# Mutations in an antibody Fv modelled against a single-stranded DNA-binding protein

The target was a single-stranded DNA-binding protein from an unclassified Pseudoalteromonas.

Target sequence: MSVIIEVMDTNNSHLPKPRTIKGKDGKADRVIYDQTAFAHLGGVFPVEMRLTHNDVSEVLEVGKYLLHPTSFKVGRFGGLEIDNFNMVLEPYTPAAK

Starting Fv, with each chain numbered sequentially: VH: EVQLVESGGGLVQPGGSLRLSCAASGFTFSKYAMSWVRQAPGKGLEWVSVIGRFGRIYYADSVKGRFTISRHNSKNTLYLQMNSLRAEDTAVYYCARGEYWLDVWGQGTTVTVSS VL: DIVMTQSPSFLSASVGDRVTITCRASQGVLEHLLAWYQQKPGKAPKLLIYAANILQSGVPSRFSGSGSGTEFTLTISSLQPEDFATYYCQQYSGLSKMTFGQGTKLEIK

Modelled complex:
């Protein structure tokens, strides 16, 4: 079982948007990369969400992806939660030969 | 050190074909989009094609239908198959790493299309 | 396609000068995907700046970029002998199409 995360070309929202995180106490600045995606959660419409990447090479192409089970954790109150800082997404290709 | 090395350029007649290769080293090739950019003698840079890490492909209109980009991840190699070559395809062809901006470039390989 | 037009096409300057190169787009472009490259004769281009104003690793701080919408600039605050080269701006469109400016050749006076 997996949640489908979709990257769509909607008004260029799938393209990486760099954001600089300022370094502290002599440490170098870093650049992280945001992109918009859409989660298929069982409703009529997918729900907009944000993906954040540490390197531009991690930015996902337009397409559908399976949310890997390792993307979840059990929270401090015992609930199943998304691990937002360790999401694992794999390309989803419907039944192709 | 990150390195890209092109090969396969040469002299070819109009209507002919040529296959360019780009050998990558020093980074995890399969995790990067890869591009071809060309530069005609005395002219500026012209983007040719990109292939994404999951295989999504785009071409410049000037080469669509004639050129085919491909990659072989286990061999760390990018390819450009050029068919139906024309005089205006004469250029230095660069292999480059990336899609949105190109952070590593090879030295280029020269393609001359002439009678 | 988006046409990127650089001005000037040719620039003569002295070591120590402040140099500004302008790149104009035929329509609005995404500044977070705007890049600048340096190319020396017989060599491949080298990325200087991406996202309009972020320096690539290893690029001297005398290089800077700015702009938005249709107009972008590359500035060299104090020209050094190794900076004589041709400079290109580059945009990336949402249709995965990349276009470059025609280039600005910077020569020693």
């Amino acid at each position: 079982m997996s949640v489908i995360i979709e990257v769509m070309d909607t008004n260029n929202s799938h393209l990486p948007k760099p954001r600089t995180i300022k370094g502290k106490d002599g440490k170098a600045d870093r650049v992280i990369y945001d992109q918009t995606a859409f989660a298929h959660l069982g409703g009529v419409f997918p729900v907009e969400m944000r993906l954040t990447h540490n390197d531009v090479s991690e930015v996902l192409e337009v397409g559908k992806y399976l949310l890997h089970p390792t993307s979840f954790k059990v929270g401090r109150f015992g609930g199943l939660e998304i691990d937002n800082f360790n999401m694992v997404l794999e390309p989803y290709t419907p039944a192709a030969k | 050190e990150v390195q890209l090395v092109e090969s396969g350029g040469g002299l070819v007649q109009p209507g002919g074909s040529l296959r360019l290769s780009c050998a990558a080293s020093g980074f995890t090739f399969s995790k990067y989009a890869m591009s071809w950019v060309r530069q005609a003698p005395g002219k500026g840079l012209e983007w040719v094609s990109v292939i994404g890490r999951f295989g999504r492909i785009y071409y410049a209109d000037s080469v669509k239908g004639r050129f085919t980009i491909s990659r072989h991840n286990s061999k760390n190699t990018l390819y450009l198959q050029m068919n139906s070559l024309r005089a205006e395809d004469t250029a230095v062809y660069y292999c480059a790493r990336g899609e949105y901006w190109l952070d590593v470039w090879g030295q280029g390989t020269t393609v001359t299309v002439s009678s | 396609d988006i046409v990127m037009t650089q001005s000037p096409s040719f620039l003569s300057a002295s070591v120590g000068d402040r140099v500004t190169i302008t790149c104009r787009a035929s329509q609005g472009v995404l500044e977070h995907l705007l890049a600048w490259y340096q190319q020396k004769p017989g060599k491949a281009p080298k990325l200087l700046i991406y996202a309009a104003n972020i320096l690539q690793s290893g690029v001297p701080s005398r290089f800077s970029g700015s702009g938005s919408g249709t107009e972008f600039t590359l500035t060299i605050s104090s020209l050094q002998p190794e900076d004589f080269a041709t400079y290109y701006c580059q945009q990336y469109s949402g249709l995965s199409k990349m276009t470059f400016g025609q280039g600005t050749k910077l020569e020693i006076k």

All structures and effects on binding were computed rather than measured.

## CDR-H3 and CDR-L1

VH Y100P replaced a CDR-H3 tyrosine that lay against target L15, P16, V56 and V59. The mutation was predicted to reduce affinity greatly, and the starting design was retained. No reliable binding mode emerged. Proline probably could not cover this hydrophobic patch and may also have distorted the loop.

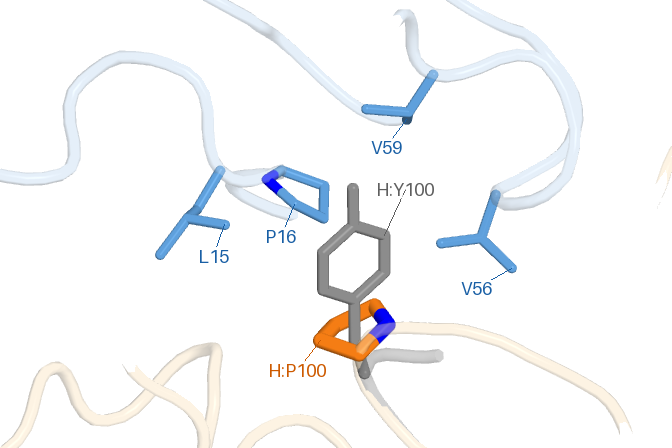
VH Y100P beside target L15, P16, V56 and V59, with the old side chain in gray, the new one in orange and target residues in blue. Throughout, dashed lines are the polar contacts of just the one model drawn; the discussion ignores those that don't recur across predictions.

VL H32Y+S93T changed a CDR-L1 histidine touching target K17 and P18 and a CDR-L3 serine with no consistent contact. Predicted engagement improved, and this variant became the best design so far. VL Y32 rested on target P16 and K17, while VL T93 made no lasting contact. The larger ring may have suited the proline and the aliphatic part of the lysine, although the mutations were not tested separately.

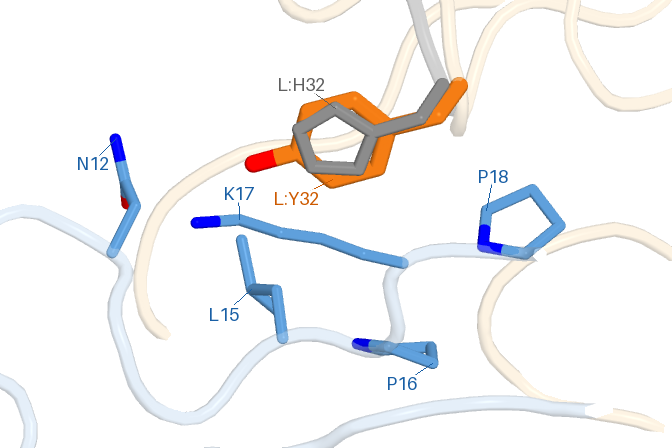
VL H32Y with target N12 and L15 to P18.

VL Y32V substituted the new tyrosine, which touched target P16 and K17. Modelled binding went down, and the tyrosine was kept. Valine reached target P16 and P18 but not K17, and three other contacts disappeared: VH Y100 with target L15, VL L30 with target N12, and VL L33 with target P16. A short, branched side chain seemed less able to support the surrounding packing.

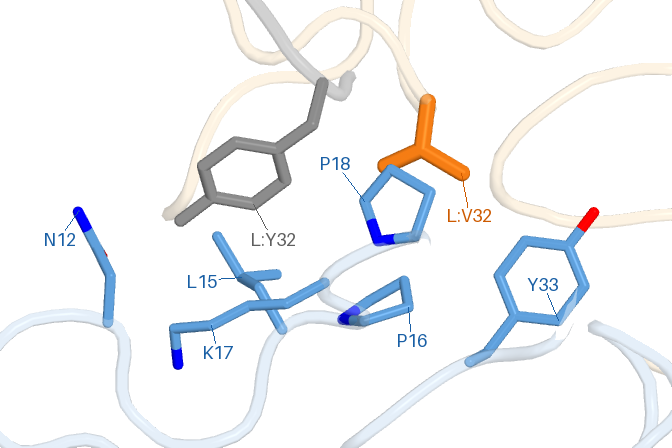
VL Y32V with target N12, L15 to P18 and Y33.

## The VL framework and CDR-H1

VL Y50R altered a framework tyrosine that only grazed target V31 and Y33. The predicted outcome was a gain of affinity, and the mutation was carried forward. Arginine formed a hydrogen bond with target Y33, although VH Y100 lost contact with target L15. The long, flexible side chain probably reached a polar partner that the rigid ring could not.

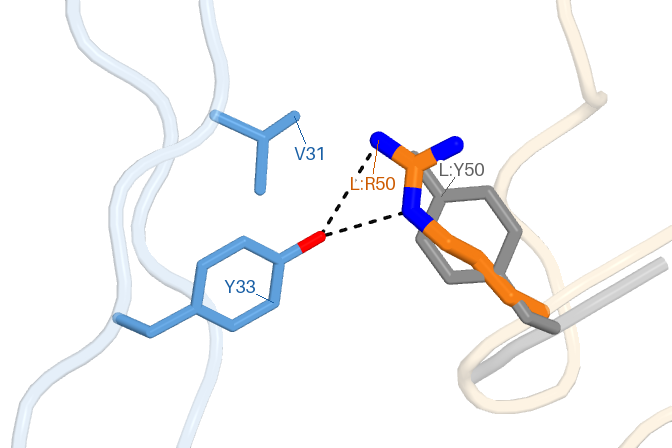
VL Y50R with target V31 and Y33.

VH Y32F removed the hydroxyl from a CDR-H1 tyrosine resting on target S57, in a short helix. Computed affinity was similar to that of the best design so far, and the mutation was not adopted. Phenylalanine made the same contact, suggesting that the hydroxyl contributed little.

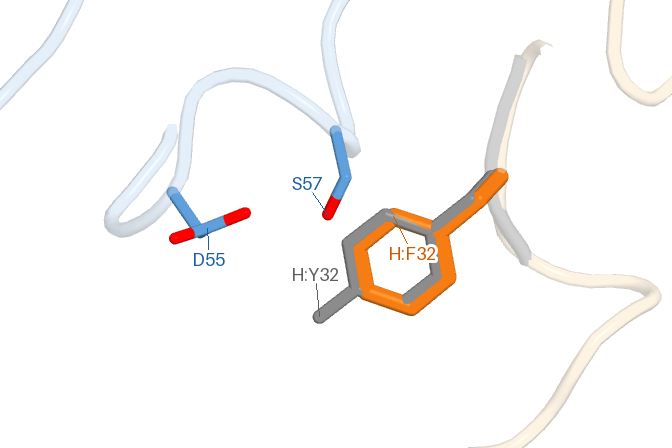
VH Y32F with target D55 and S57.

## CDR-L3 and its neighbours

VH Y32F+Y100I was combined with VL L30F+G94T. Beforehand, VH Y32 touched target S57, VH Y100 covered target P16, V56 and V59, VL L30 met target N12, and VL G94 skirted target D9, N12, H14 and L15. The combination was predicted to be strongly affinity-reducing and was discarded.

Both phenylalanines preserved the earlier contacts, and VL T94 hydrogen-bonded to target D9 while packing against H14 and L15. However, VH I100 retained only target P16, and VH F54 lost target E61. Uncovering the two target valines may have outweighed the new hydrogen bond.

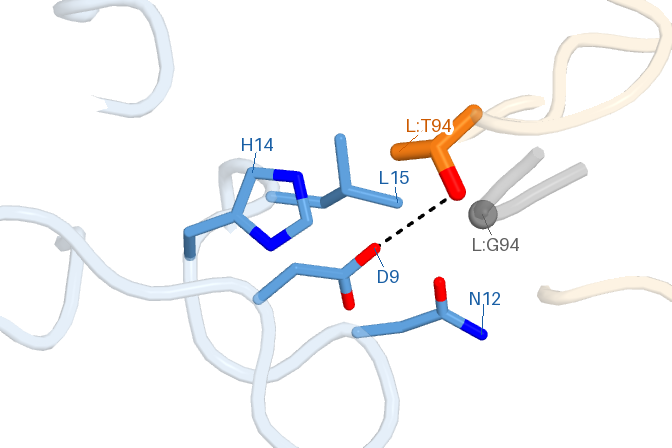
VL G94T with target D9, N12, H14 and L15.

VL V29I+R50Y+Y92N+T93S included two reversions. VL R50 had hydrogen-bonded to target Y33 and VL Y92 had brushed target L15, whereas VL V29 and T93 had no regular partners. Predicted engagement fell sharply, and none of the mutations was kept. VL Y50 only skimmed target V31 and Y33, and VL S93 only skimmed target N12 and L15. VL I29 and N92 made no persistent contact. The missing hydrogen bond probably contributed, but the contacts did not fully explain so large a loss.

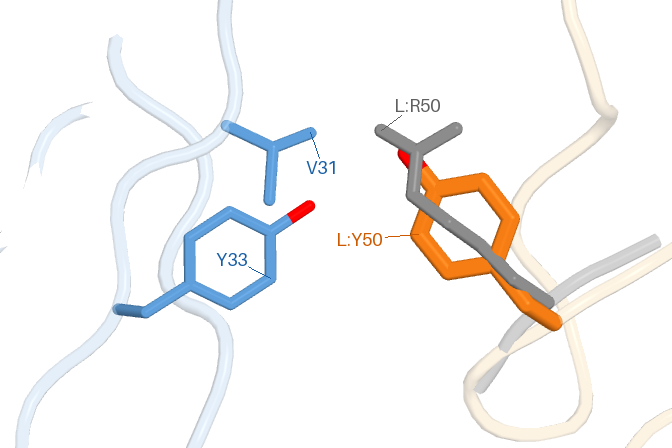
VL R50Y with target V31 and Y33.

VH Y32F+E99K was paired with VL E31D+Y92F. VH Y32 lay on target S57 and VL Y92 lightly touched target L15, while neither glutamate had a stable contact. Modelled binding went up, and all four mutations entered the best design so far.

VH K99, in CDR-H3, formed a salt bridge with target E61. The other three positions behaved as before, and VH F54 lost its packing against target E61. Replacing a negative charge with a positive one near this glutamate was the most plausible source of the gain, though VH E99K was not tested alone.

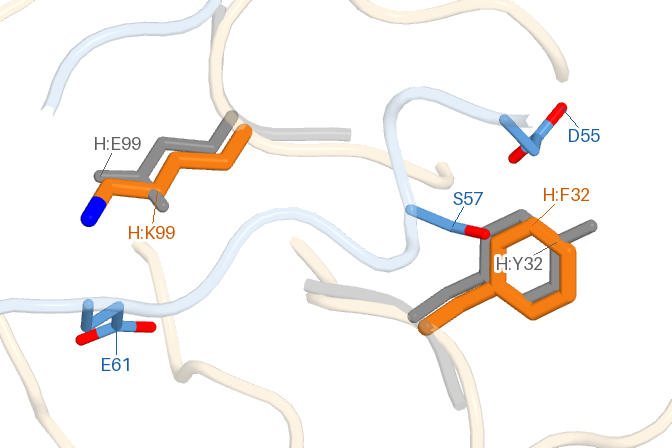
VH Y32F and E99K with target D55, S57 and E61.

## CDR-H2 and the surrounding surface

VH G52H+R53Y was introduced with VL Y32F+R50Y. VH G52 had marginal contact with target E61, and VH R53 hydrogen-bonded to the backbone of target S57 and E58 while packing against E58. VL Y32 now spanned target P16 to P18, and VL R50 bonded to target Y33. A large loss of affinity was predicted, and the variant was set aside.

VH H52 packed against and hydrogen-bonded to target E61, and VL F32 added target L15 to its contacts. However, VH Y53 only glanced off target S57 to L60, and VL Y50 off target V31 and Y33. The additions apparently could not replace the hydrogen bonds of the two arginines.

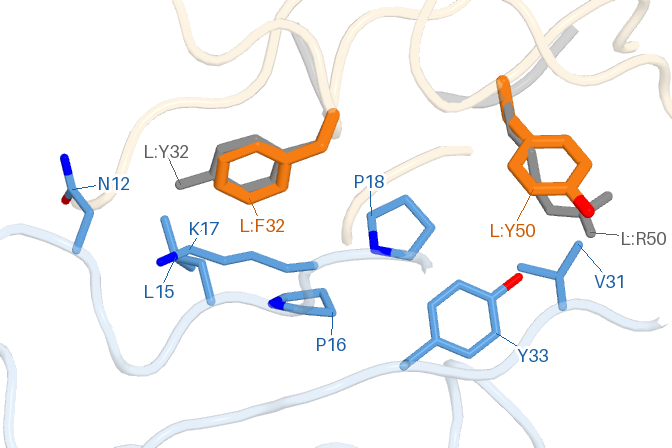
VL Y32F and R50Y with target N12, L15 to P18, V31 and Y33.

VH F54M+W101I replaced two aromatic residues: F54, which lay against target Y65 and P91, and W101 in CDR-H3, which lay against target Y33 and V56. Computed affinity was much lower, and both rings were retained. Methionine preserved both contacts, but isoleucine reached only target V56. VH R56 also lost a salt bridge with target E61, and VL L30 lost target N12. Isoleucine was probably too small to bridge tryptophan's two partners, although methionine may have shared the cost.

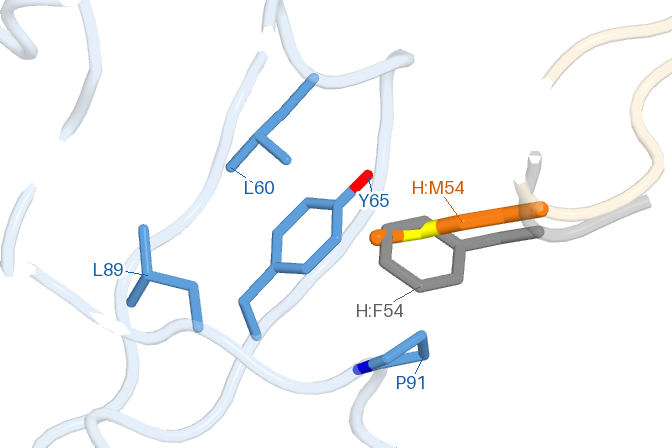
VH F54M with target L60, Y65, L89 and P91.

VH F54G with VL F92H changed the ring on target Y65 and P91 and the ring at the edge of target L15. This pair was predicted to be affinity-reducing and was not carried forward. Glycine merely approached target E61, histidine had no dependable contact, and VL Y32 exchanged target P16 for L15. Leaving target Y65 and P91 uncovered was a likely cause.

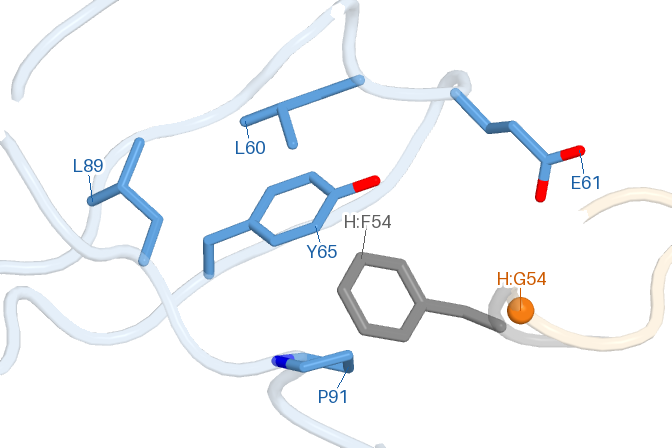
VH F54G with target L60, E61, Y65, L89 and P91.

VH F32L+G52I was combined with VL Y32N+L33W. VH F32 had touched target S57, VH G52 had grazed target E61, VL Y32 had covered target P16 to P18, and VL L33 had met target L15 and P16. Predicted engagement was greatly reduced, and the variant was dropped.

VH L32 kept its contact, VH I52 packed against target E61, and VL W33 touched target P16 and V56. VL N32 disengaged, and VH R53 lost its hydrogen bond to target S57 and its packing against E58. Removing the CDR-L1 tyrosine probably hurt, and the bulkier residues may have displaced VH R53.

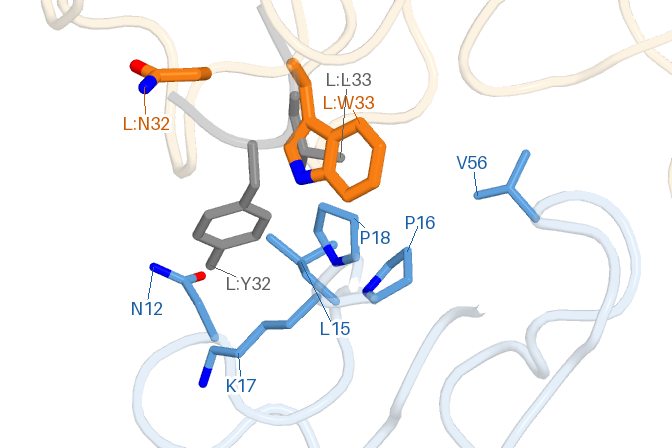
VL L33W and Y32N with target N12, L15 to P18 and V56.

VH F54M+Y100V altered the phenylalanine on target Y65 and P91 and the tyrosine on target P16, V56 and V59. Modelled binding went down steeply, and neither mutation was kept. The complex could not be placed with confidence, so no new contacts were assigned. The result was consistent with a need for a large ring at VH 100, where proline and isoleucine had also accompanied large losses.

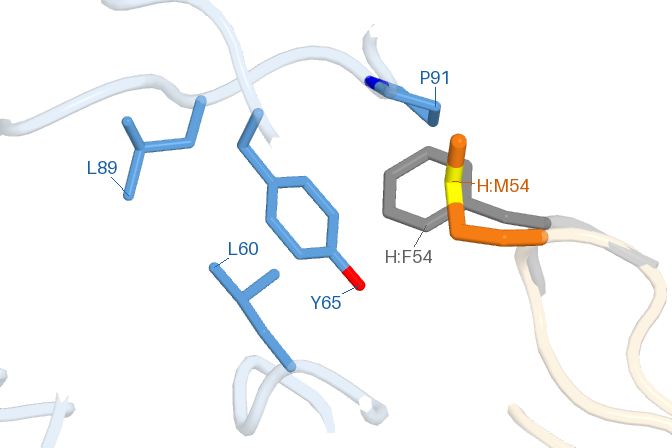
VH F54M, laid onto the earlier design's pose, with target L60, Y65, L89 and P91.

VH Y58W enlarged a CDR-H2 residue that had only slight contact with target E61. Essentially no change in affinity was predicted, and the tyrosine remained. Tryptophan packed against target E61, but VH R56 lost its salt bridge to the same residue. The two effects may have cancelled.

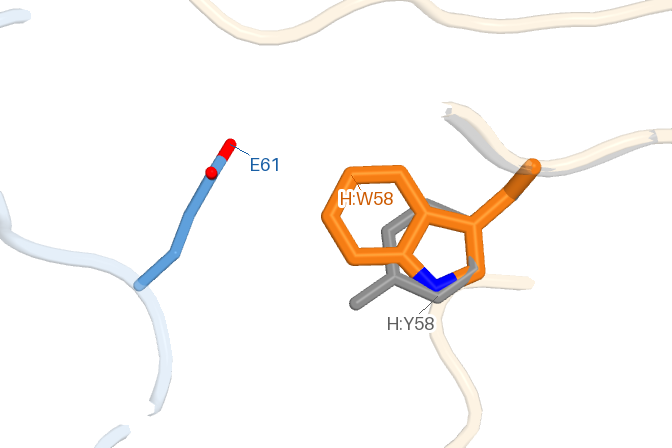
VH Y58W with target E61.

VH F54N+Y58F was joined by VL L30F+L33S. VH F54 had covered target Y65 and P91, VH Y58 had brushed target E61, VL L30 had touched target N12, and VL L33 had lain against target L15 and P16. Computed affinity was far lower, and the variant was rejected. No trustworthy orientation was obtained. Placing small polar residues on two hydrophobic patches may have weakened both sides of the interface.

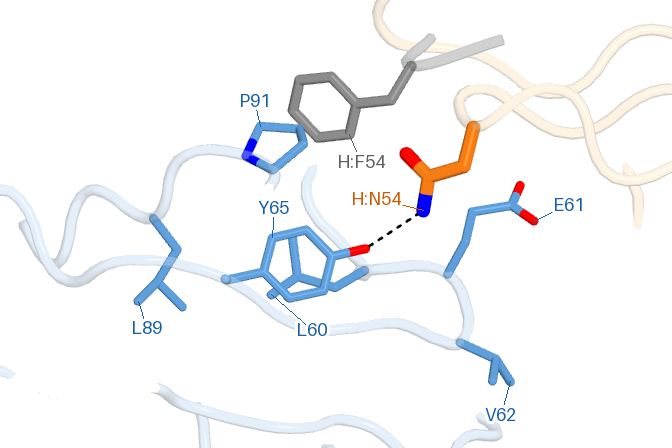
VH F54N with target L60, E61, V62, Y65, L89 and P91.

VH R53E with VL A51M changed the arginine bonded to the backbone of target S57 and E58 and a CDR-L2 alanine at the margin of target P18. The pair was predicted to reduce affinity greatly and was not adopted. VH E53 made only faint contact with target S57, V59 and E61. VL M51 packed against target P18 and Y33, while VL I54 lost target P18. Glutamate could not donate arginine's hydrogen bonds and was probably repelled by target E58 and E61.

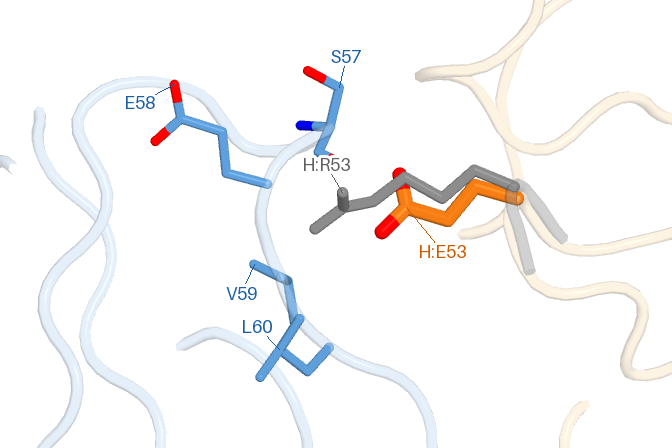
VH R53E with target S57, E58, V59 and L60.

## CDR-H3 and the VL framework

VH W101I with VL R50Y changed two partners of target Y33: the tryptophan that also touched target V56, and the hydrogen-bonding arginine. Predicted engagement was reduced, and the best design so far was unchanged. VH I101 touched only target V56, and VL Y50 only target V31.

Elsewhere, VH K99 gained packing against target E61, and VL L95 against target H14 and V62. VH R56 lost its salt bridge with target E61, VH Y100 lost target V56, and VL I54 lost target P18. Releasing target Y33 from both sides probably outweighed the new packing.

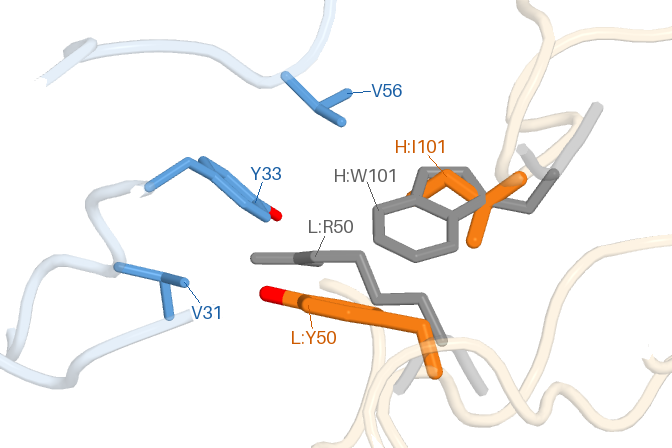
VH W101I and VL R50Y with target V31, Y33 and V56.

## The resulting interface

The best design overall carried VH Y32F+E99K and VL E31D+H32Y+Y50R+Y92F+S93T. It was predicted to bind far better than the starting Fv, with a confidently modelled interface.

Final sequence: VH: EVQLVESGGGLVQPGGSLRLSCAASGFTFSKFAMSWVRQAPGKGLEWVSVIGRFGRIYYADSVKGRFTISRHNSKNTLYLQMNSLRAEDTAVYYCARGKYWLDVWGQGTTVTVSS VL: DIVMTQSPSFLSASVGDRVTITCRASQGVLDYLLAWYQQKPGKAPKLLIRAANILQSGVPSRFSGSGSGTEFTLTISSLQPEDFATYYCQQFTGLSKMTFGQGTKLEIK

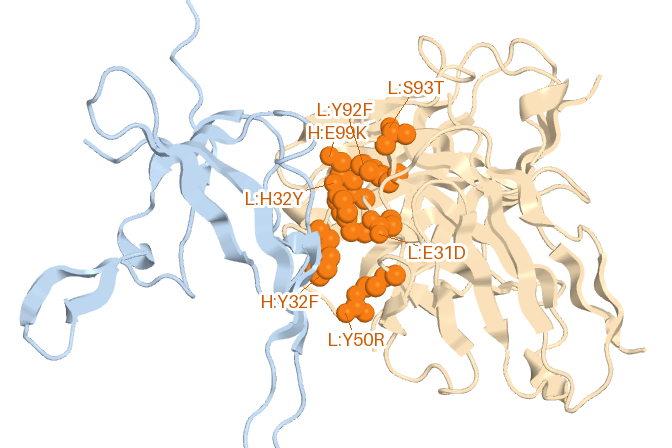
The final complex, with the target in pale blue, the Fv in pale orange and side chains that differ from the start as orange spheres.

The predictions favored large aromatic residues on the target's hydrophobic surfaces: VH Y100 on target P16, V56 and V59, VH W101 on target Y33 and V56, VH F54 on target Y65 and P91, and VL Y32 on target P16 to P18. Aliphatic VL L33 and I54 extended this packing to target L15 and V31. At VH 32, phenylalanine and tyrosine served about equally well against target S57.

They also favored long, basic side chains at the polar sites. VH R53 hydrogen-bonded to the backbone of target S57 and E58, VH R56 and K99 paired with target E61, and VL R50 hydrogen-bonded to target Y33.

The predictions disfavored variants that shrank the four central rings, put an acidic residue near target E58 and E61, or gave up the arginine at VH 53 or VL 50. Much of this evidence came from combined mutations, so individual contributions remained uncertain, but new peripheral contacts did not make up for losing these central ones.